The target was superoxide dismutase.

Target sequence: MLCRVGYVRRCAATFNPLLGAVTSRQKHALPDLTYDYGALEPHICAEIMQLHHSKHHATYVNNLNVTEEKYQEALAKGDVTTQVSLQPALKFNGGGHINHTIFWTNLSPNGGGEPQGELLEAIKRDFGSFQKMKEKISAATVAVQGSGWGWLGFEKESGRLRIAACANQDPLQGTTGLIPLLGIDVWEHAYYLQYKNVRPDYVKAIWNVVNWENVSERFQAAKK

Starting minibinder sequence: GGRRREIEKAIEKVREAIHIVDMMMFELFIKAFEAKQEYKRSGSGGRKEELERLMEEYERELEELQRLKEELLEILEKLQAMLQ

All structures and binding outcomes described here were predicted by computation, and none was measured in an experiment.

## Candidate 1: K31R

With K31R, the binder's predicted hold on the target tightened. K31, on the binder's first helix, had made no stable contact. Arginine lay against target H28, hydrogen-bonded to it and to the backbone of Q26, and formed a salt bridge with E68. Its guanidinium group, which can engage several partners at once, probably explained the gain. This candidate became the working design.

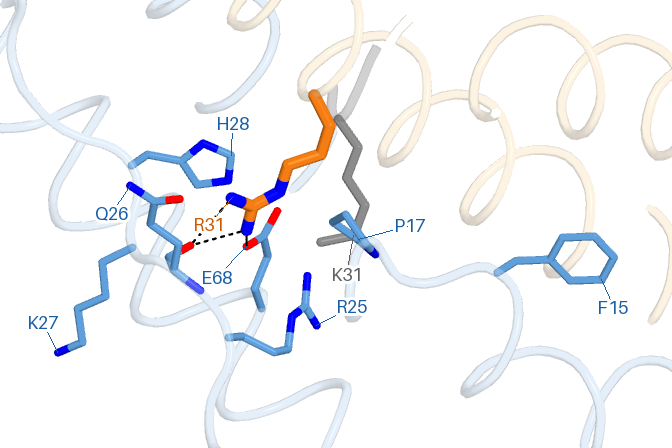
K31R is shown near target Q26, H28 and E68, with the old side chain gray, the new one orange and target residues blue. In every panel, a dashed line is a polar contact in that particular model; the text goes by what most predictions agree on, which may be fewer bonds.

## Candidate 2: E27D, I30F

The binder bearing E27D and I30F was predicted to fall far short of the working design. On the first helix, D27 left the like-charged target E68 for F15 and Y71, while F30 kept isoleucine's contacts with target L64 and I98 and added H28. The binder shifted, perhaps to accommodate the ring, and its M23 lost target L86 and L90. Neither mutation was kept.

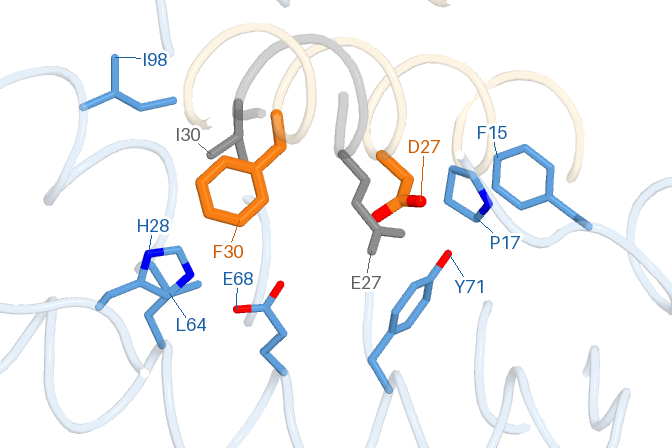
I30F and E27D are shown with target F15, H28, L64, E68, Y71 and I98.

## Candidate 3: F29M, I30Y, E64V, L68V

For predicted binding, F29M, I30Y, E64V and L68V together were very harmful and were discarded. Binder position 29 traded target I98 and Q173 for P171 and G174. Y30 retained target L64 and I98 and hydrogen-bonded to the backbone of L90 and K91, but a ring here again came with a shifted binder. On the second helix, position 64 stayed out of contact and V68 drew back from target V8.

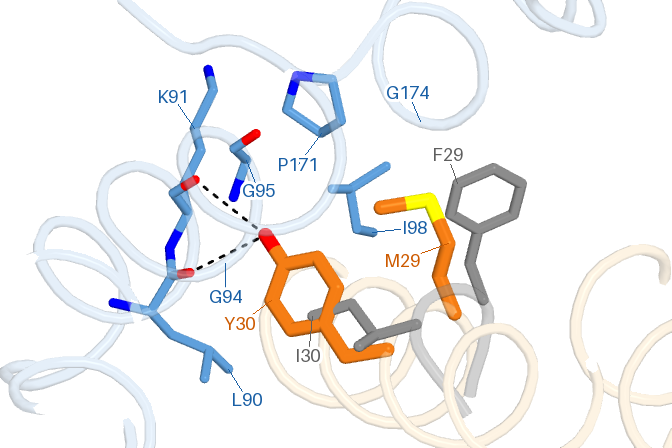
I30Y and F29M appear beside target L90, K91, I98, P171 and G174.

## Candidate 4: R31K, F33W

With R31K and F33W, the modelled hold loosened greatly, and the pair was dropped. R31K removed the arginine that had engaged target Q26, H28 and E68, while F33W enlarged a first-helix ring that had rested on target I98, T101 and I102. The binder could not be placed reliably, so its new contacts were unknown.

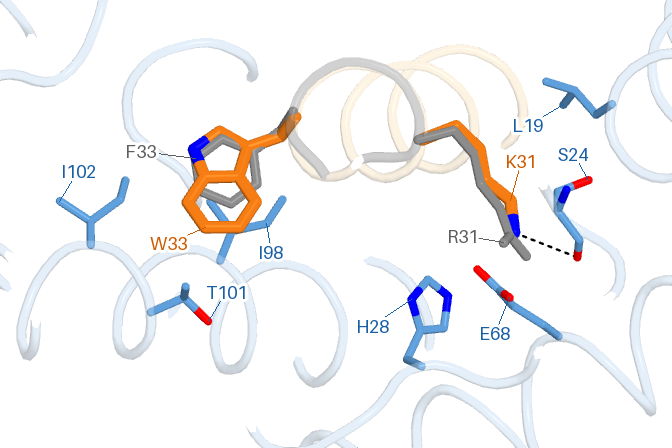
R31K and F33W are drawn with target H28, E68, I98, T101 and I102.

## Candidate 5: E16D, I20T, R31A, G46E

The binder carrying E16D, I20T, R31A and G46E underperformed the working design in the prediction and was set aside. D16 stayed on target V80, T20 replaced glancing contacts with a hydrogen bond to target Q83 and packing against V8, and binder position 46 remained unengaged. A31 merely grazed target L19 and V22. Losing the arginine's polar network was a likely cause, though not an isolated one.

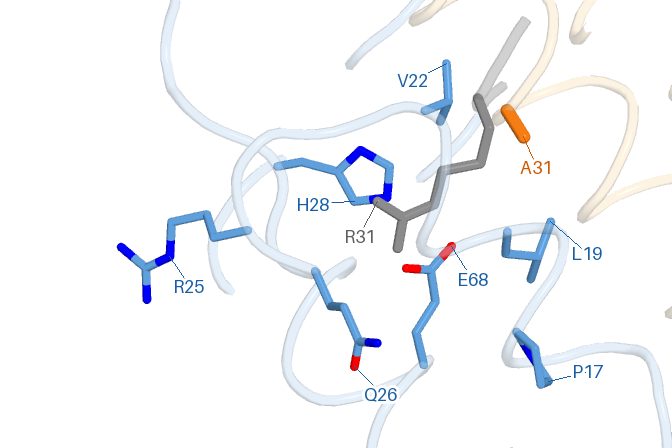
R31A is shown among target L19, V22, Q26, H28 and E68.

## Candidate 6: R31K, F33W, E57D, E64M

For computed binding, combining R31K, F33W, E57D and E64M was highly damaging. K31 touched only target L19 in place of the arginine's partners, and W33 kept target I98 and T101 but lost I102. At previously unengaged second-helix positions, D57 brushed target L18 and M64 met F15, apparently too little to compensate. The working design stood.

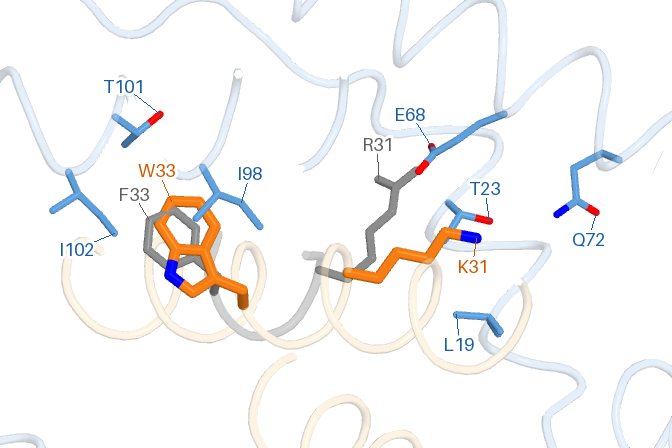
R31K and F33W appear with target L19, E68, I98, T101 and I102.

## Candidate 7: R3E, E16D

With R3E and E16D, the predicted grip strengthened, and both first-helix mutations entered the working design. Binder position 3 had no lasting contact before or after. D16 added target V84 to the existing V80 contact, the binder shifted, and its I20 settled against target Q83 and V84. The shorter acid may have allowed a closer fit, although it had not rescued candidate 5 and the charge reversal could also have contributed.

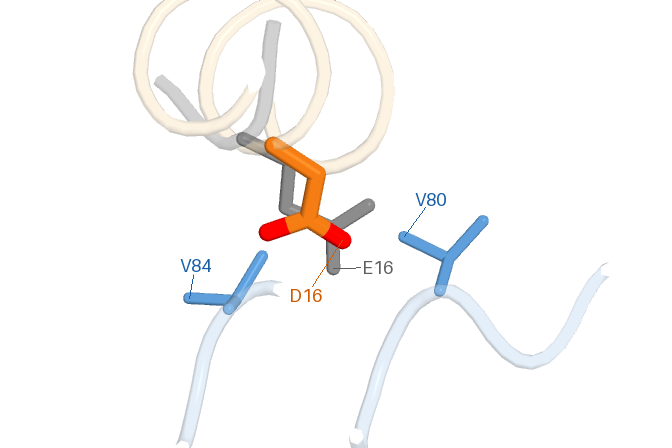
E16D is shown beside target V80 and V84.

## Candidate 8: I20W, E27R, F33N, L79M

The binder bearing I20W, E27R, F33N and L79M was predicted to fare far worse than the working design and was rejected. W20 left target V84 for F15 and hydrogen-bonded to Q83, R27 formed a salt bridge with target E68, and M79 newly reached target V8. However, N33 lost target T101 and I102, and the shifted binder's D16 lost target V80 and V84. The new contacts apparently could not offset the disturbed packing.

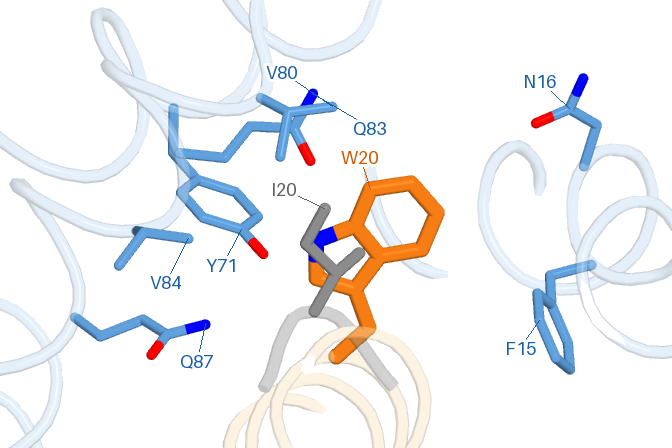
I20W is drawn with target F15, V80, Q83 and V84.

## Candidate 9: K13D, I20Y, E27K, E34N

For modelled binding, K13D, I20Y, E27K and E34N were severely detrimental as a group, and none was retained. Binder K13 had lacked a stable partner, I20 had rested on target Q83 and V84, E27 had adjoined target E68, and E34 had hydrogen-bonded to target H28 and H97. No dependable arrangement emerged for the new complex, so contacts could not explain the decline.

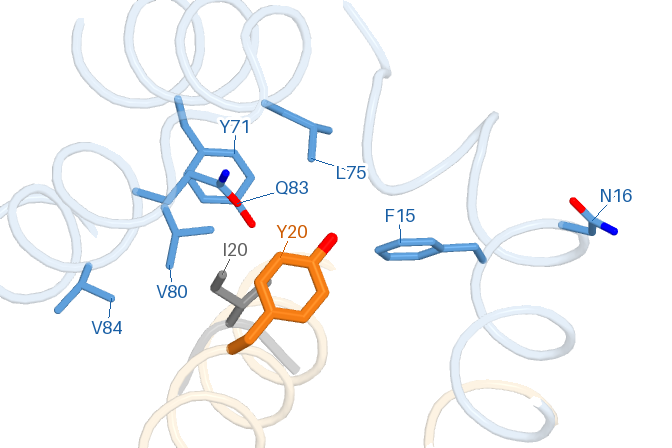
I20Y appears with target F15, Y71, V80, Q83 and V84.

## Candidate 10: H19T, E27M, K40L, L68R

With H19T, E27M, K40L and L68R, the computed hold grew firmer, and all four joined the working design. T19 kept target V84 and added Q87. M27 replaced an acid beside target E68 with a neutral, flexible chain that also reached Y71 and L90. K40L removed a positive charge near target R218, though neither L40 nor binder R68 made a stable contact. Relief of charge repulsion and broader packing were plausible causes, but no single mutation could be credited.

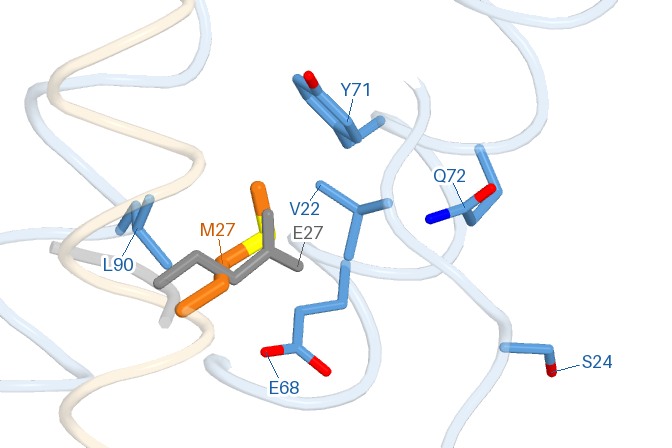
E27M is shown with target E68, Y71 and L90.

## Candidate 11: M24Q, Q66R

The binder bearing M24Q and Q66R was predicted to perform like the working design, which was retained. On the first helix, Q24 exchanged methionine's contacts with target G20 and V22 for a hydrogen bond to Y71, seemingly an even trade. Position 66, on the second helix, remained unengaged.

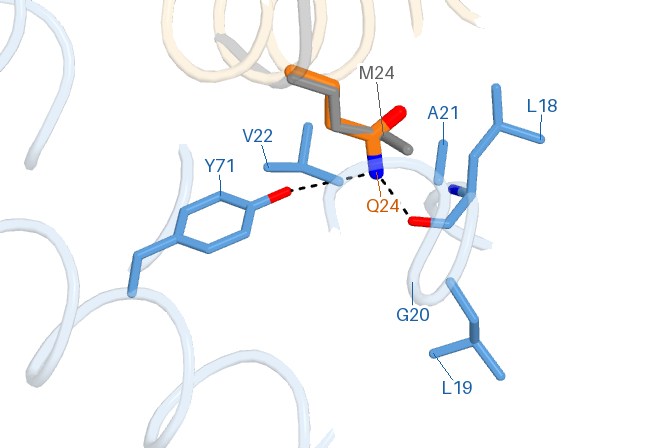
M24Q is drawn near target G20, V22 and Y71.

## Candidate 12: F26L

For predicted binding, F26L was of little consequence and was not adopted. F26, on the binder's first helix, had spanned target L90, K91, G94, I98 and P171, whereas leucine touched only L90 and K91. The ring's extra reach therefore appeared dispensable when a smaller hydrophobic side chain took its place.

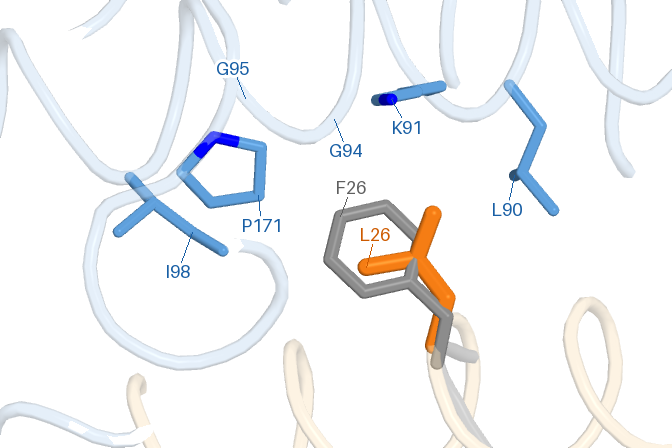
F26L appears with target L90, K91, G94, I98 and P171.

## Candidate 13: M24Q, K78E

With M24Q and K78E, the modelled hold was essentially unchanged, and neither was carried forward. Q24 again gave up target G20 and V22 to hydrogen-bond with Y71. On the second helix, E78 lost only lysine's faint contact with target Y7, which had probably contributed little.

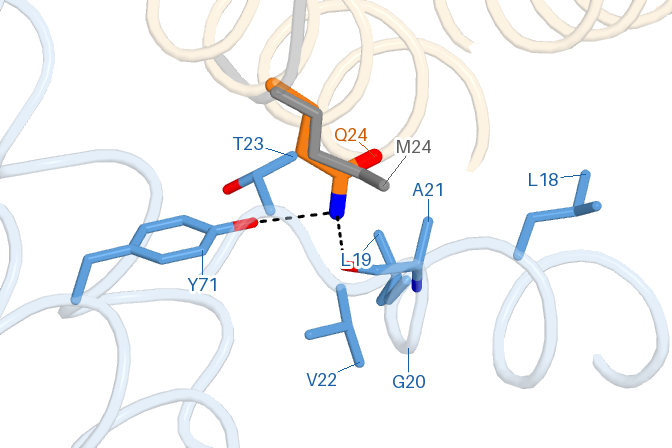
M24Q is shown beside target G20, V22, T23 and Y71.

## Candidate 14: E3L

The binder carrying E3L roughly matched the working design in the prediction and did not replace it. Binder E3 had by now acquired a salt bridge with target R4. Leucine instead lay against target M1, R4 and V5, while binder M82 lost its backbone hydrogen bond to R4. Added packing may have balanced the polar losses.

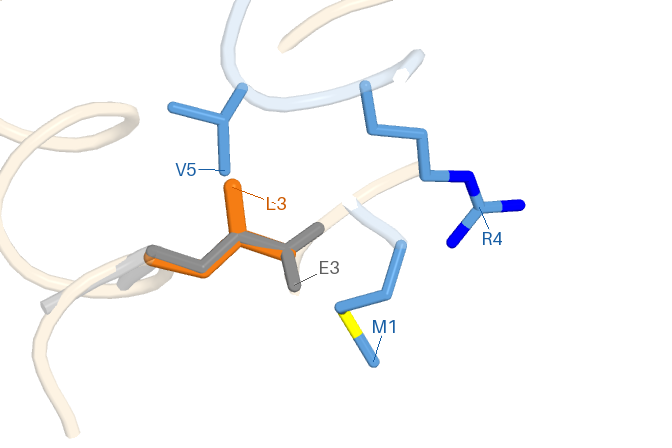
E3L is drawn with target M1, R4 and V5.

## Candidate 15: Q37E, L62M

For computed binding, Q37E and L62M made little difference and were left out. On the first helix, E37 turned a hydrogen bond with target R218 into a salt bridge and touched T101. Binder position 62 stayed out of contact. The cost of stripping water from the charges may have cancelled their attraction.

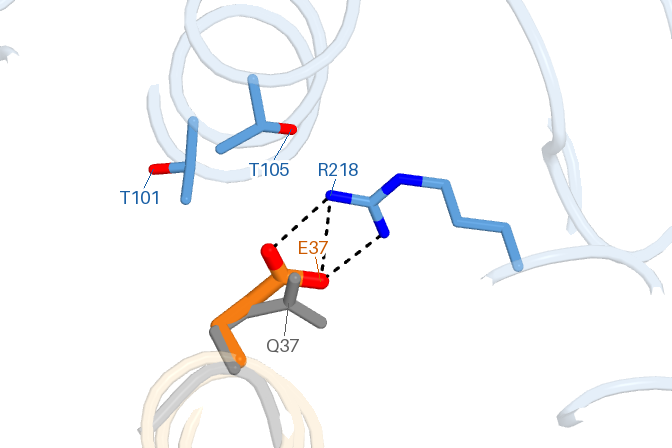
Q37E appears near target T101, T105 and R218.

## Candidate 16: K13E, K78E

With K13E and K78E, the predicted hold stayed about the same, and the working design stood. E13 exchanged contact with target A12 for a salt bridge to R9, and E78 left target Y7 to pair with R4. Meanwhile, binder M82 lost its backbone hydrogen bond to that arginine, possibly offsetting part of the new attraction.

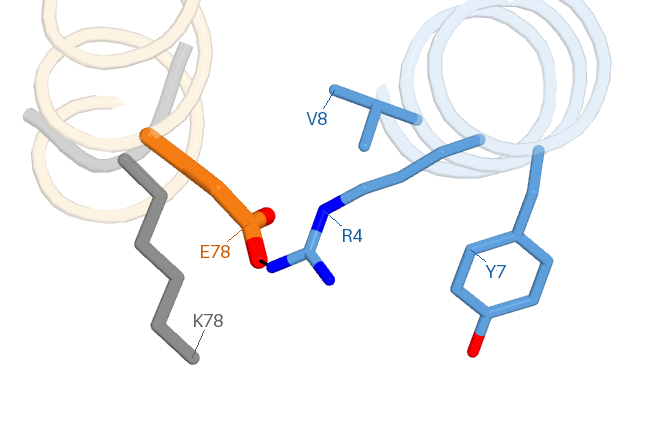
K78E is shown with target R4, Y7 and V8.

## Candidate 17: A10F, R31Y, F33M, K78W

The binder bearing A10F, R31Y, F33M and K78W was predicted to underperform the working design and was discarded. It adopted a different placement, with F10 lying more fully against target A12 and W78 losing the light contact with target Y7. Y31 hydrogen-bonded to target H28 and H97 but lacked arginine's links to R25, Q26 and E68, and M33 left target I98, T101 and I102 entirely. These last two mutations were plausible causes, though neither was tested alone.

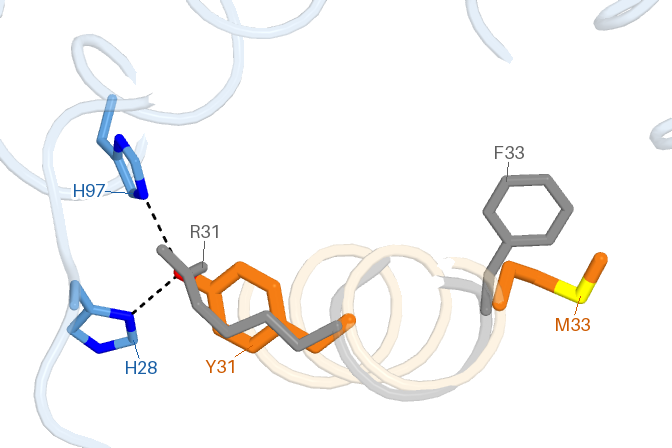
R31Y and F33M are shown near target H28 and H97, with the old binder superimposed on the new placement.

## Candidate 18: M24Q

For modelled binding, M24Q alone was effectively neutral and was not kept. Glutamine replaced packing against target G20 and V22 with hydrogen bonds to Y71 and the backbone of L18, and binder R68 also met target L18. Together with candidates 11 and 13, this suggested that either kind of contact served at position 24.

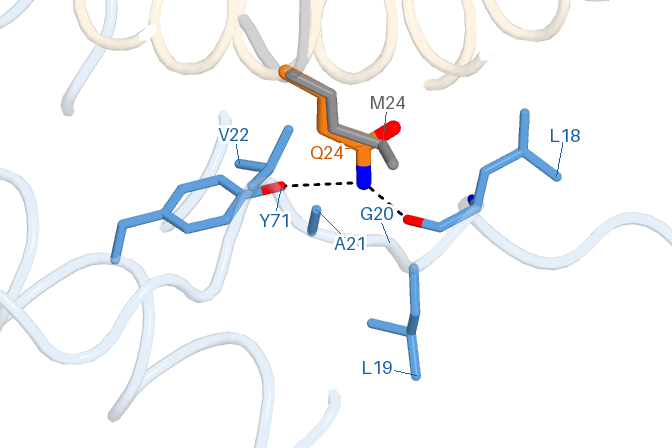
M24Q is drawn with target L18, G20, V22 and Y71.

## The final design and its lessons

The best design was candidate 10, which carried R3E, E16D, H19T, E27M, K31R, K40L and L68R. It was predicted to bind far better than the starting minibinder, with a confidently modelled interface.

Final sequence: GGERREIEKAIEKVRDAITIVDMMMFMLFIRAFEAKQEYLRSGSGGRKEELERLMEEYERELEELQRRKEELLEILEKLQAMLQ

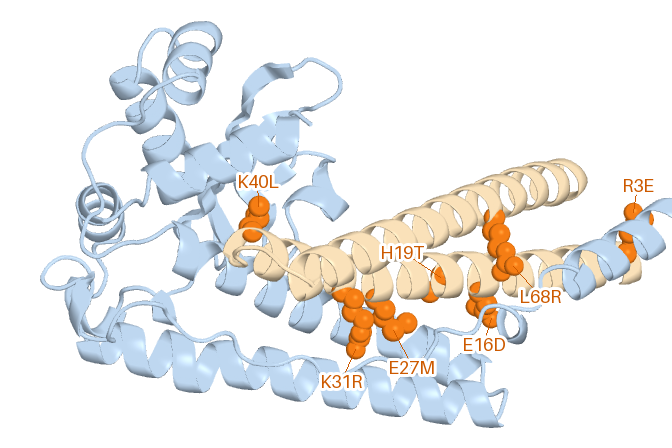
The whole final complex is shown with the target pale blue, the binder pale orange and side chains that differ from the start as orange spheres.

The predictions favored a largely hydrophobic face on the binder's first helix. Along it, I20 met target P17, Q83 and V84, M23 and M27 covered target Y71 and L90, and F26, F29, I30 and F33 gathered around target I98. Beside this face, they favored arginine at binder position 31, engaging target Q26, H28 and E68, the only gain traced to a single mutation. Binder E34 added hydrogen bonds to target H28 and H97, while L72, I75, L79 and M82 on the second helix covered the target's N-terminal region. Aspartate at binder position 16, threonine at 19 and uncharged side chains at 27 and 40 were favored within combinations.

The predictions disfavored candidates that replaced binder R31 or F33, or placed aromatic rings at positions 20 or 30, although each also carried other mutations. They tolerated leucine at binder positions 3 and 26 and glutamine at 24, and gave no clear reward for extra salt bridges from 13, 37 or 78. Overall, they favored keeping isoleucine at 20 and 30, phenylalanine at 33 and the arginine network at 31, while avoiding like charges opposite target E68 and R218.